User: A tryptophan sits in a loop at the site this nanobody faces, on a MATH domain-containing protein from Brassicaceae. Here are the sequences, each numbered sequentially.

Target: MVLKVYPNGDGVGVGNSLSLYLLSESNEKDYVRAKLRVLNQVPSNNVEKQVEGWPNAAENGWGFEKFIPLADLKDASKGFVVEDLLEVEVEIIAFSKTDSF

Starting nanobody: EVQLVESGGGLVQPGGSLRLSCAASGRTSSIDDVGWFRQAPGQEREFVALIDWSGGSTDYSDSAKGRFTISRDNAKNTVYLQMNSLKPEDTGVYFCAAQLRGERGHLYWGQGTQVTVSS

Predicted structure:
Amino acid sequence: MVLKVYPNGDGVGVGNSLSLYLLSESNEKDYVRAKLRVLNQVPSNNVEKQVEGWPNAAENGWGFEKFIPLADLKDASKGFVVEDLLEVEVEIIAFSKTDSF
Amino acid sequence: EVQLVESGGGLVQPGGSLRLSCAASGRTSSIDDVGWFRQAPGQEREFVALIDWSGGSTDYSDSAKGRFTISRDNAKNTVYLQMNSLKPEDTGVYFCAAQLRGERGHLYWGQGTQVTVSS
């Protein structure tokens, strides 16, 4: 599993929002529950969204075309971008492989 | 959005069979996958089976293989779980869940149907 970040947006988020997706590295339909985060200097201000389901290798990964508005990232007082760095994170909550025994 | 309603749960003896139904309504043309999960008291929800809505391919957990069959009837917007050779360990609330094409990473859940396997 890998994160894919579009700092200037993807799909309906282009030019308006950061897009954030979780990609499967295989074509197997494993069940995944995960939390995606854009980190803030104050951890209680992190933006967190959950994804749950079965990744589709034929499409873009799971996630959000509109994860966080670009206006929030550009506002230094909001505490997301520090010294031109933005941090993103994934937490895997649950994972189930499909077995073909 | 999409609404899911499970039915077909009940009390059955060990070795018996049940067929669960998951009827979908709403934006059913956007459904990509439908899965079955189960939850025993005090435990986390556990994946059971998955069917690709359009293509019909299926996947199963280890505990379901050989005993359970997931199928669909697209004319009725309904997914089935045929459960054979039931064991007391299969007792729990069975939920169906749908993943929509335009809402990747989000599942729509039904309310669940109780399955009890007891002598």

How does the binder meet that tryptophan?

Advisor: The target's Trp54 lies against the binder's Asp33, Phe37, Phe47, Leu50, Gln99 and Leu107. All structures and binding outcomes here are predictions from modelled interfaces, not measurements.

User: Relative to the start, would D33S+A97R+L107E be expected to raise or lower binding?

Advisor: Lower it, most likely, and no reliable pose emerges. In CDR1, Ser33 cannot replace Asp33's salt bridge to the target's Lys29. In CDR3, Arg97 and Glu107 bring charges near the target's Trp54, where Leu107 offers a nonpolar surface.

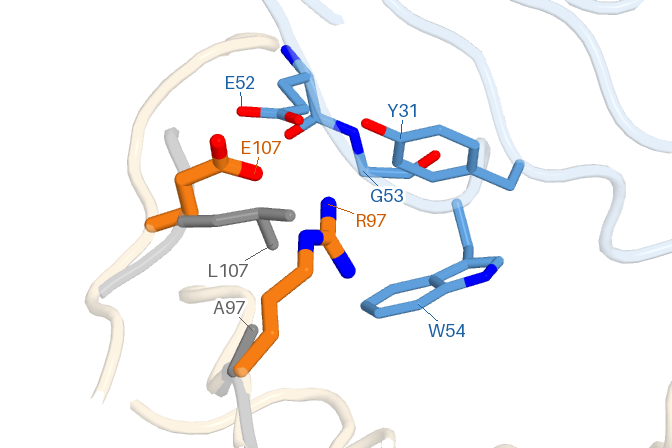
L107E and A97R overlaid on the earlier pose near target Glu52 and Trp54, with old side chains gray, new ones orange and target residues blue. The close-ups each come from a single predicted structure, whose polar contacts are dashed; only those that persist from model to model count as bonds in the text.

User: Would D32E+Q99N+G105S strengthen the grip?

Advisor: Yes, greatly, in the prediction. The shorter Asn99 hydrogen-bonds to the target's Trp54 and also packs against its Trp62. Ser105 keeps glycine's backbone hydrogen bond to target Glu52 and adds contact with target Phe64, while Glu32 makes no lasting contact. A snugger CDR3 may explain the gain. This candidate becomes the current lead.

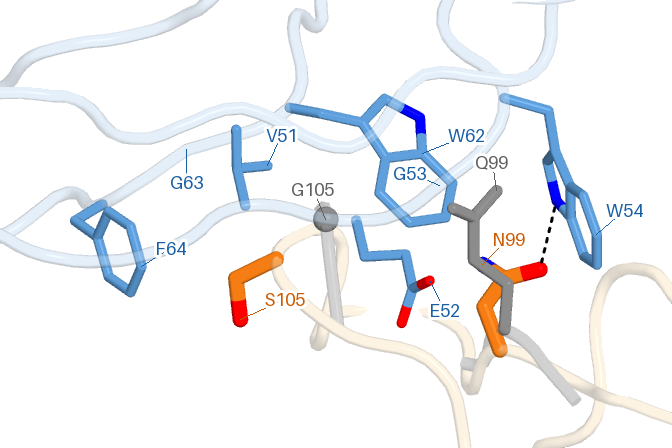
G105S and Q99N beside target Glu52, Trp54, Trp62 and Phe64.

User: How would D33G+N99R+L107R change engagement?

Advisor: It is predicted to weaken sharply, with no dependable pose. Gly33 gives up the salt bridge to target Lys29, and two long, charged arginines probably fit poorly against the target's tryptophans.

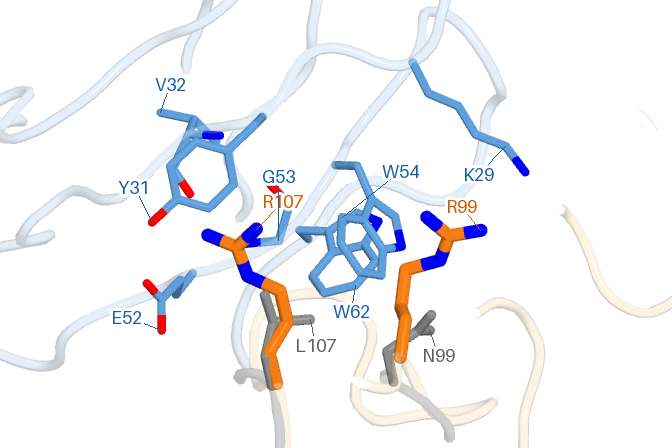
L107R and N99R overlaid on the earlier pose near target Trp54 and Trp62.

User: Does D33S+R104Y+S105A weaken the interaction?

Advisor: Yes, severely in the model, which finds no convincing pose. The acid facing target Lys29 is gone, and a stiff tyrosine replaces the flexible Arg104 lying against target Trp62. Ala105's share is unclear.

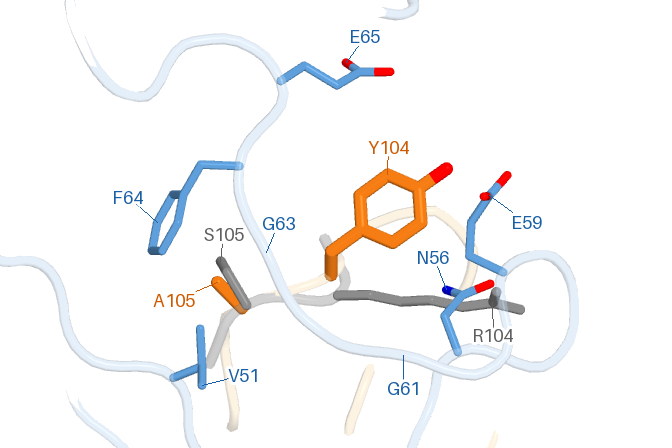
R104Y and S105A near target Glu59, Gly63 and Phe64.

User: Does D33E+D52E+R104K leave binding unchanged?

Advisor: No, predicted binding falls steeply. The binder's Glu33 loses a hydrogen bond to target Trp54, yet both new glutamates form salt bridges with target Lys29, and Lys104 keeps arginine's contacts. The contacts hardly explain so large a drop.

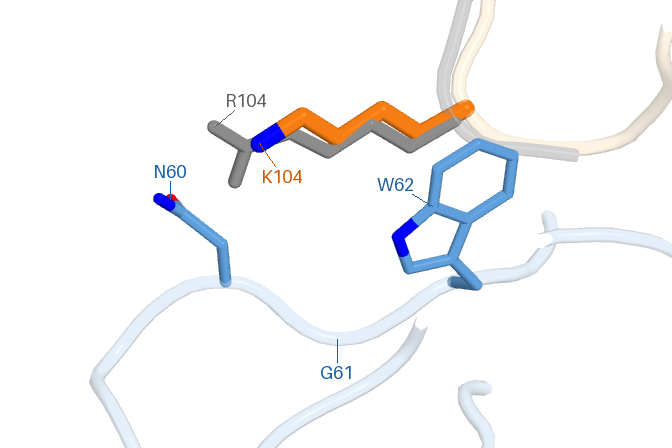
R104K beside target Gly61 and Trp62.

User: What is the expected outcome of D52E+S105M+H106G?

Advisor: Probably unchanged binding, so the current lead stays. Met105 preserves serine's contacts with target Glu52 and Phe64, plausibly because the hydrogen bond uses only backbone. Binder positions 52 and 106 merely graze the target, before and after.

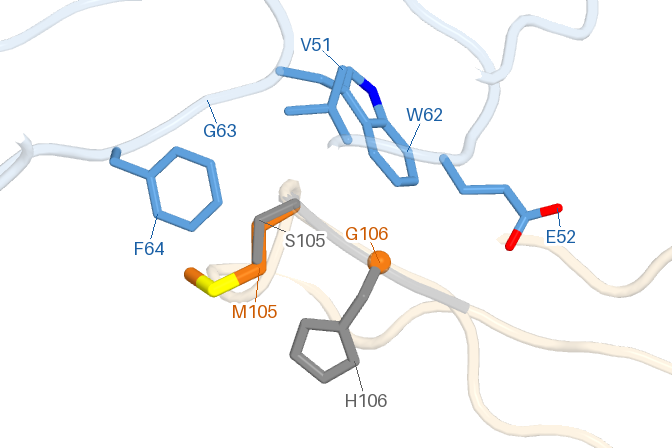
S105M and H106G near target Glu52, Trp62 and Phe64.

User: Against the current lead, would V34S+D59R+R104K be predicted to raise or lower binding?

Advisor: Raise it, most likely. In CDR2, Asp59 sits near the target's like-charged Glu28. Arg59 turns that repulsion into a salt bridge and hydrogen-bonds to target Thr98. Lys104 adds a salt bridge to target Glu59, while Ser34 only brushes the target. Better charge matching is a plausible cause, and all three edits carry forward.

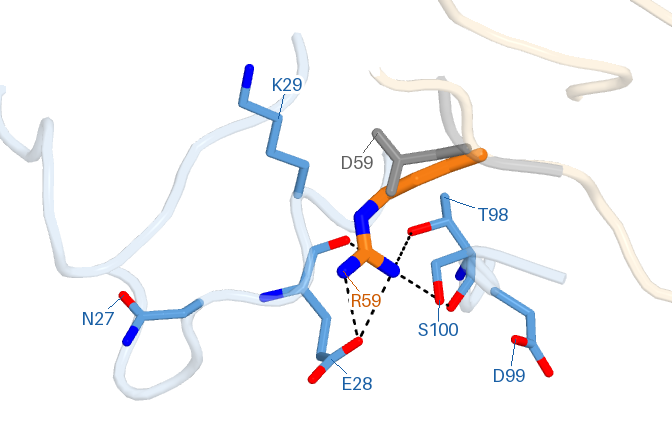
D59R among target Glu28, Thr98, Asp99 and Ser100.

User: Would A97I+K104I+S105I tighten the hold?

Advisor: No, the modelled grip is far weaker and the pose uncertain. Ile104 cannot pair with target Glu59 as lysine does. Three branched side chains may also distort CDR3, whose backbone bonds to target Glu52 and Gly63.

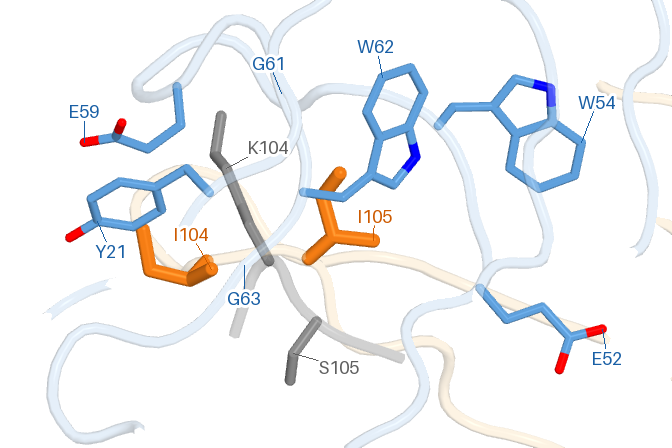
S105I and K104I near target Glu52, Glu59 and Trp62.

User: How would D33E+D52E+L107D alter engagement?

Advisor: It is expected to weaken greatly, and the pose shifts. The binder's Glu33 hydrogen-bonds to target Trp54 but loses the salt bridge to target Lys29. Asp107 bonds to that tryptophan's backbone but gives up leucine's packing on target Glu52, and binder Phe47 loses contacts too. The new bonds apparently cannot compensate.

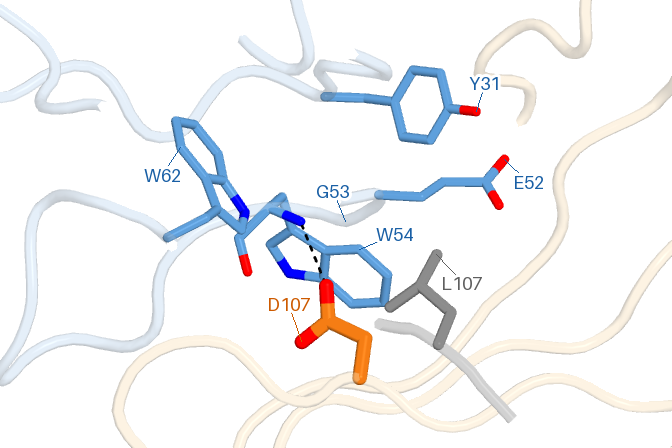
L107D beside target Glu52, Gly53 and Trp54.

User: Does G55S+T58V+G102E weaken the interaction?

Advisor: No, the predicted interaction tightens, making this the current lead. Ser55 and Glu102 have no lasting target contact, and Val58, like threonine, only skims target Asp99 and Ser100. The binder's unedited Asp52 gains a salt bridge to target Lys29, so the benefit may be indirect.

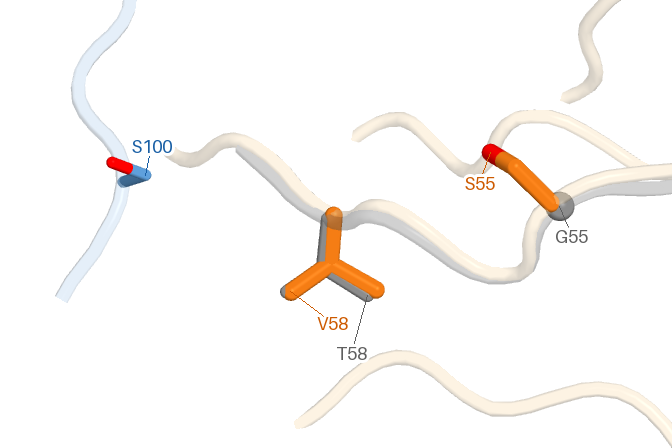
T58V and G55S with target Ser100.

User: Does D33A+G35I+S105R leave binding as it is?

Advisor: No, computed binding drops heavily, without a credible pose. Ala33 cannot pair with target Lys29, and Ile35 may crowd target Trp54, which glycine just touches. Arg105 adds bulk and charge where serine meets target Phe64.

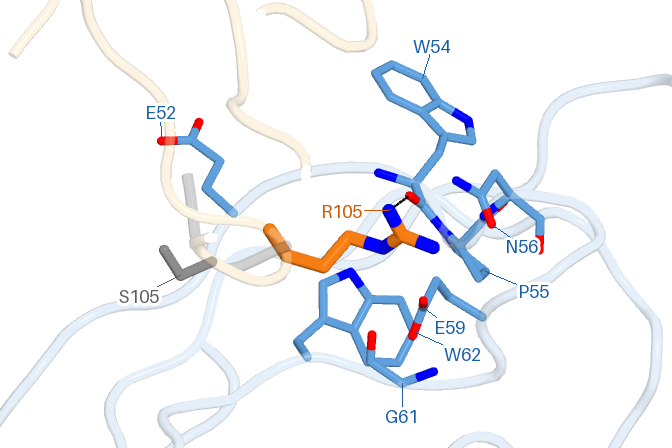
S105R near target Glu52, Trp54 and Trp62.

User: What should we expect from R59H+S105H+L107I?

Advisor: Probably much diminished binding, with the pose unresolved. His59 is shorter than arginine and mostly neutral, a poor partner for target Glu28. His105 and Ile107 reshape the CDR3 surface that meets target Glu52 and the neighbouring aromatic rings.

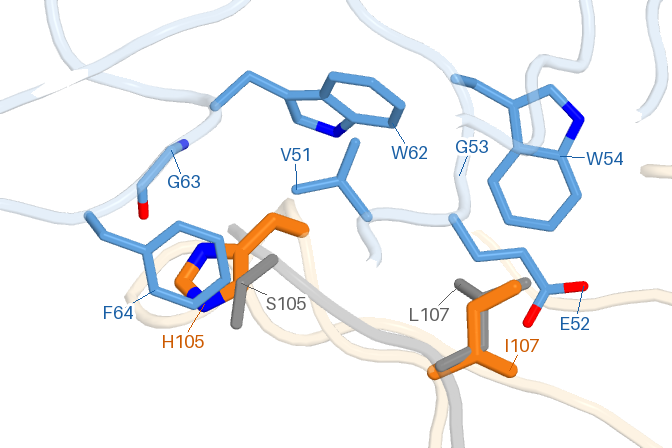
S105H and L107I near target Glu52, Trp54, Trp62 and Phe64.

User: Would D33R+A97E+K104Q be expected to move binding up or down?

Advisor: Far down, most likely, and no trustworthy pose appears. Arg33 would face target Lys29 with a like charge, Glu97 puts an acid near target Trp54, and Gln104 removes the positive charge beside target Trp62.

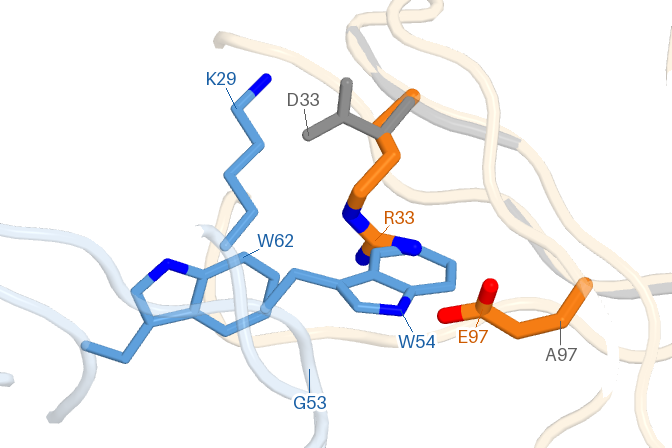
D33R and A97E overlaid on the earlier pose near target Lys29 and Trp54.

User: Would D33A+R59L+N99Y strengthen the grip?

Advisor: No, the predicted grip is much weaker, with no settled pose. The salt bridges to target Lys29 from position 33 and Glu28 from position 59 become impossible, and Tyr99 may be too large beside target Trp62.

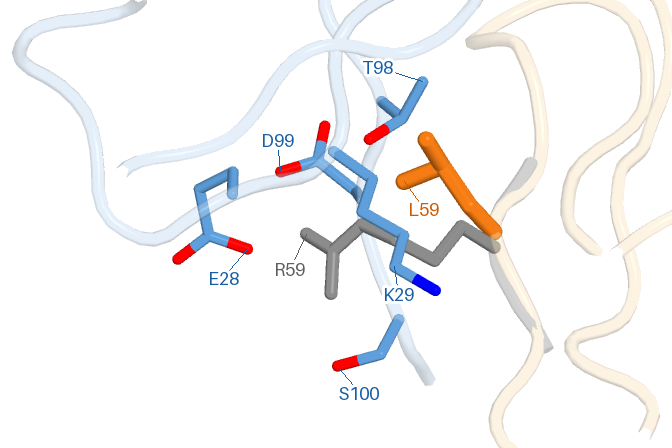
R59L overlaid on the earlier pose near target Glu28 and Thr98.

User: How would L50W+R59Y+N99F affect engagement?

Advisor: Modelled engagement falls sharply, and the pose is unreliable. Trp50 may overfill leucine's place against target Lys29 and Trp54, as Phe99 may beside target Trp62. Tyr59 offers target Glu28 no countercharge.

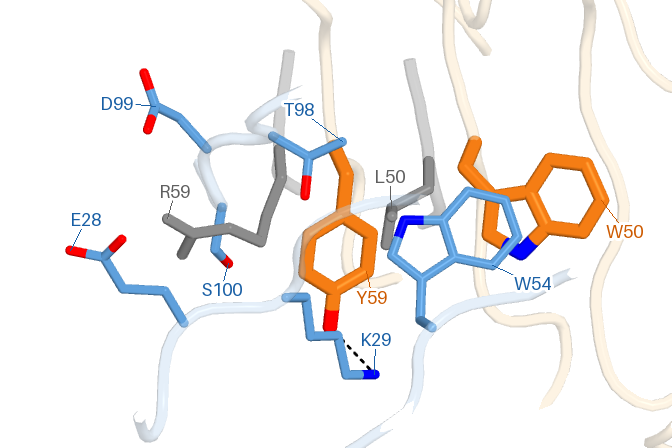
R59Y and L50W near target Glu28, Lys29 and Trp54.

User: Does V58P+N99M+S105F loosen the interaction?

Advisor: Yes, it is predicted to weaken. Met99 trades contact with target Trp62 for Gly53 and Trp54, while Phe105 trades target Phe64 for Val51 and Trp62. The binder's Lys104 loses its backbone bond to target Gly63, suggesting that the added bulk unseats CDR3. Pro58 stays peripheral.

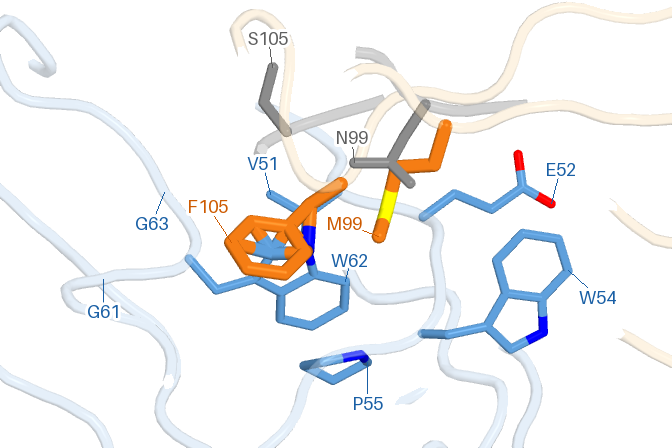
S105F and N99M near target Val51, Trp54 and Trp62.

User: Does A97P+S105R+L107A leave binding unchanged?

Advisor: No, predicted binding drops a long way, with no clear pose. Ala107 is too short to span the target's tryptophans as leucine does, Arg105 may crowd its surroundings, and Pro97 could distort the base of CDR3.

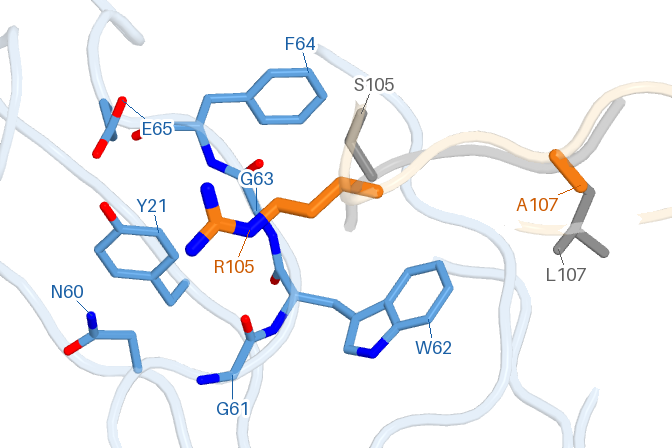
S105R and L107A overlaid on the earlier pose near target Trp62 and Phe64.

User: Which design comes out best overall?

Advisor: The one carrying D32E+V34S+G55S+T58V+D59R+Q99N+G102E+R104K+G105S. It has a confidently modelled interface and is predicted to bind far better than the start.

Final sequence: EVQLVESGGGLVQPGGSLRLSCAASGRTSSIEDSGWFRQAPGQEREFVALIDWSSGSVRYSDSAKGRFTISRDNAKNTVYLQMNSLKPEDTGVYFCAANLREEKSHLYWGQGTQVTVSS

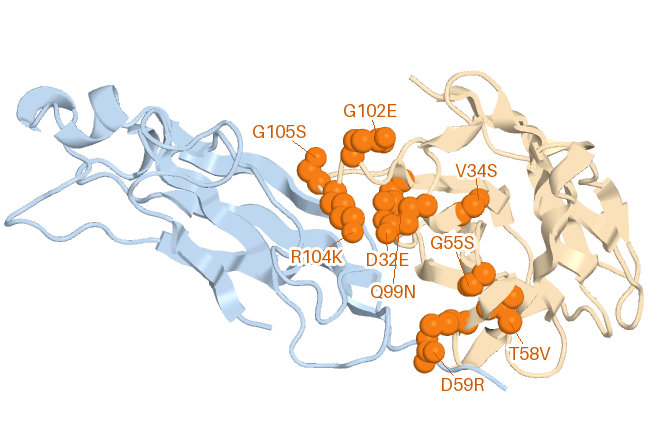
The whole final complex, with the target pale blue, the binder pale orange and side chains that differ from the start as orange spheres.

User: What does this target want from a binder?

Advisor: The predictions favor close nonpolar packing around its tryptophans, flanked by matched charges, though edits come in groups and single contributions remain inferences. The binder's Phe37, Leu50 and Leu107 cover target Trp54, and its Phe47 meets target Tyr31. Short acids at binder positions 33 and 52 pair with target Lys29, while arginine at 59 pairs with target Glu28.

In CDR3, the predictions favor a compact Asn99 and a lysine or arginine at 104 against target Trp62. Serine or methionine suits 105, with backbone bonds from 104 and 105 holding target Gly63 and Glu52.

They argue against replacing the binder's Asp33 or Leu107, even conservatively, since every candidate that does so fares worse. Losing Arg59, enlarging Ala97 or Asn99, and placing aromatic rings at 104 or 105 also accompany weaker predicted binding.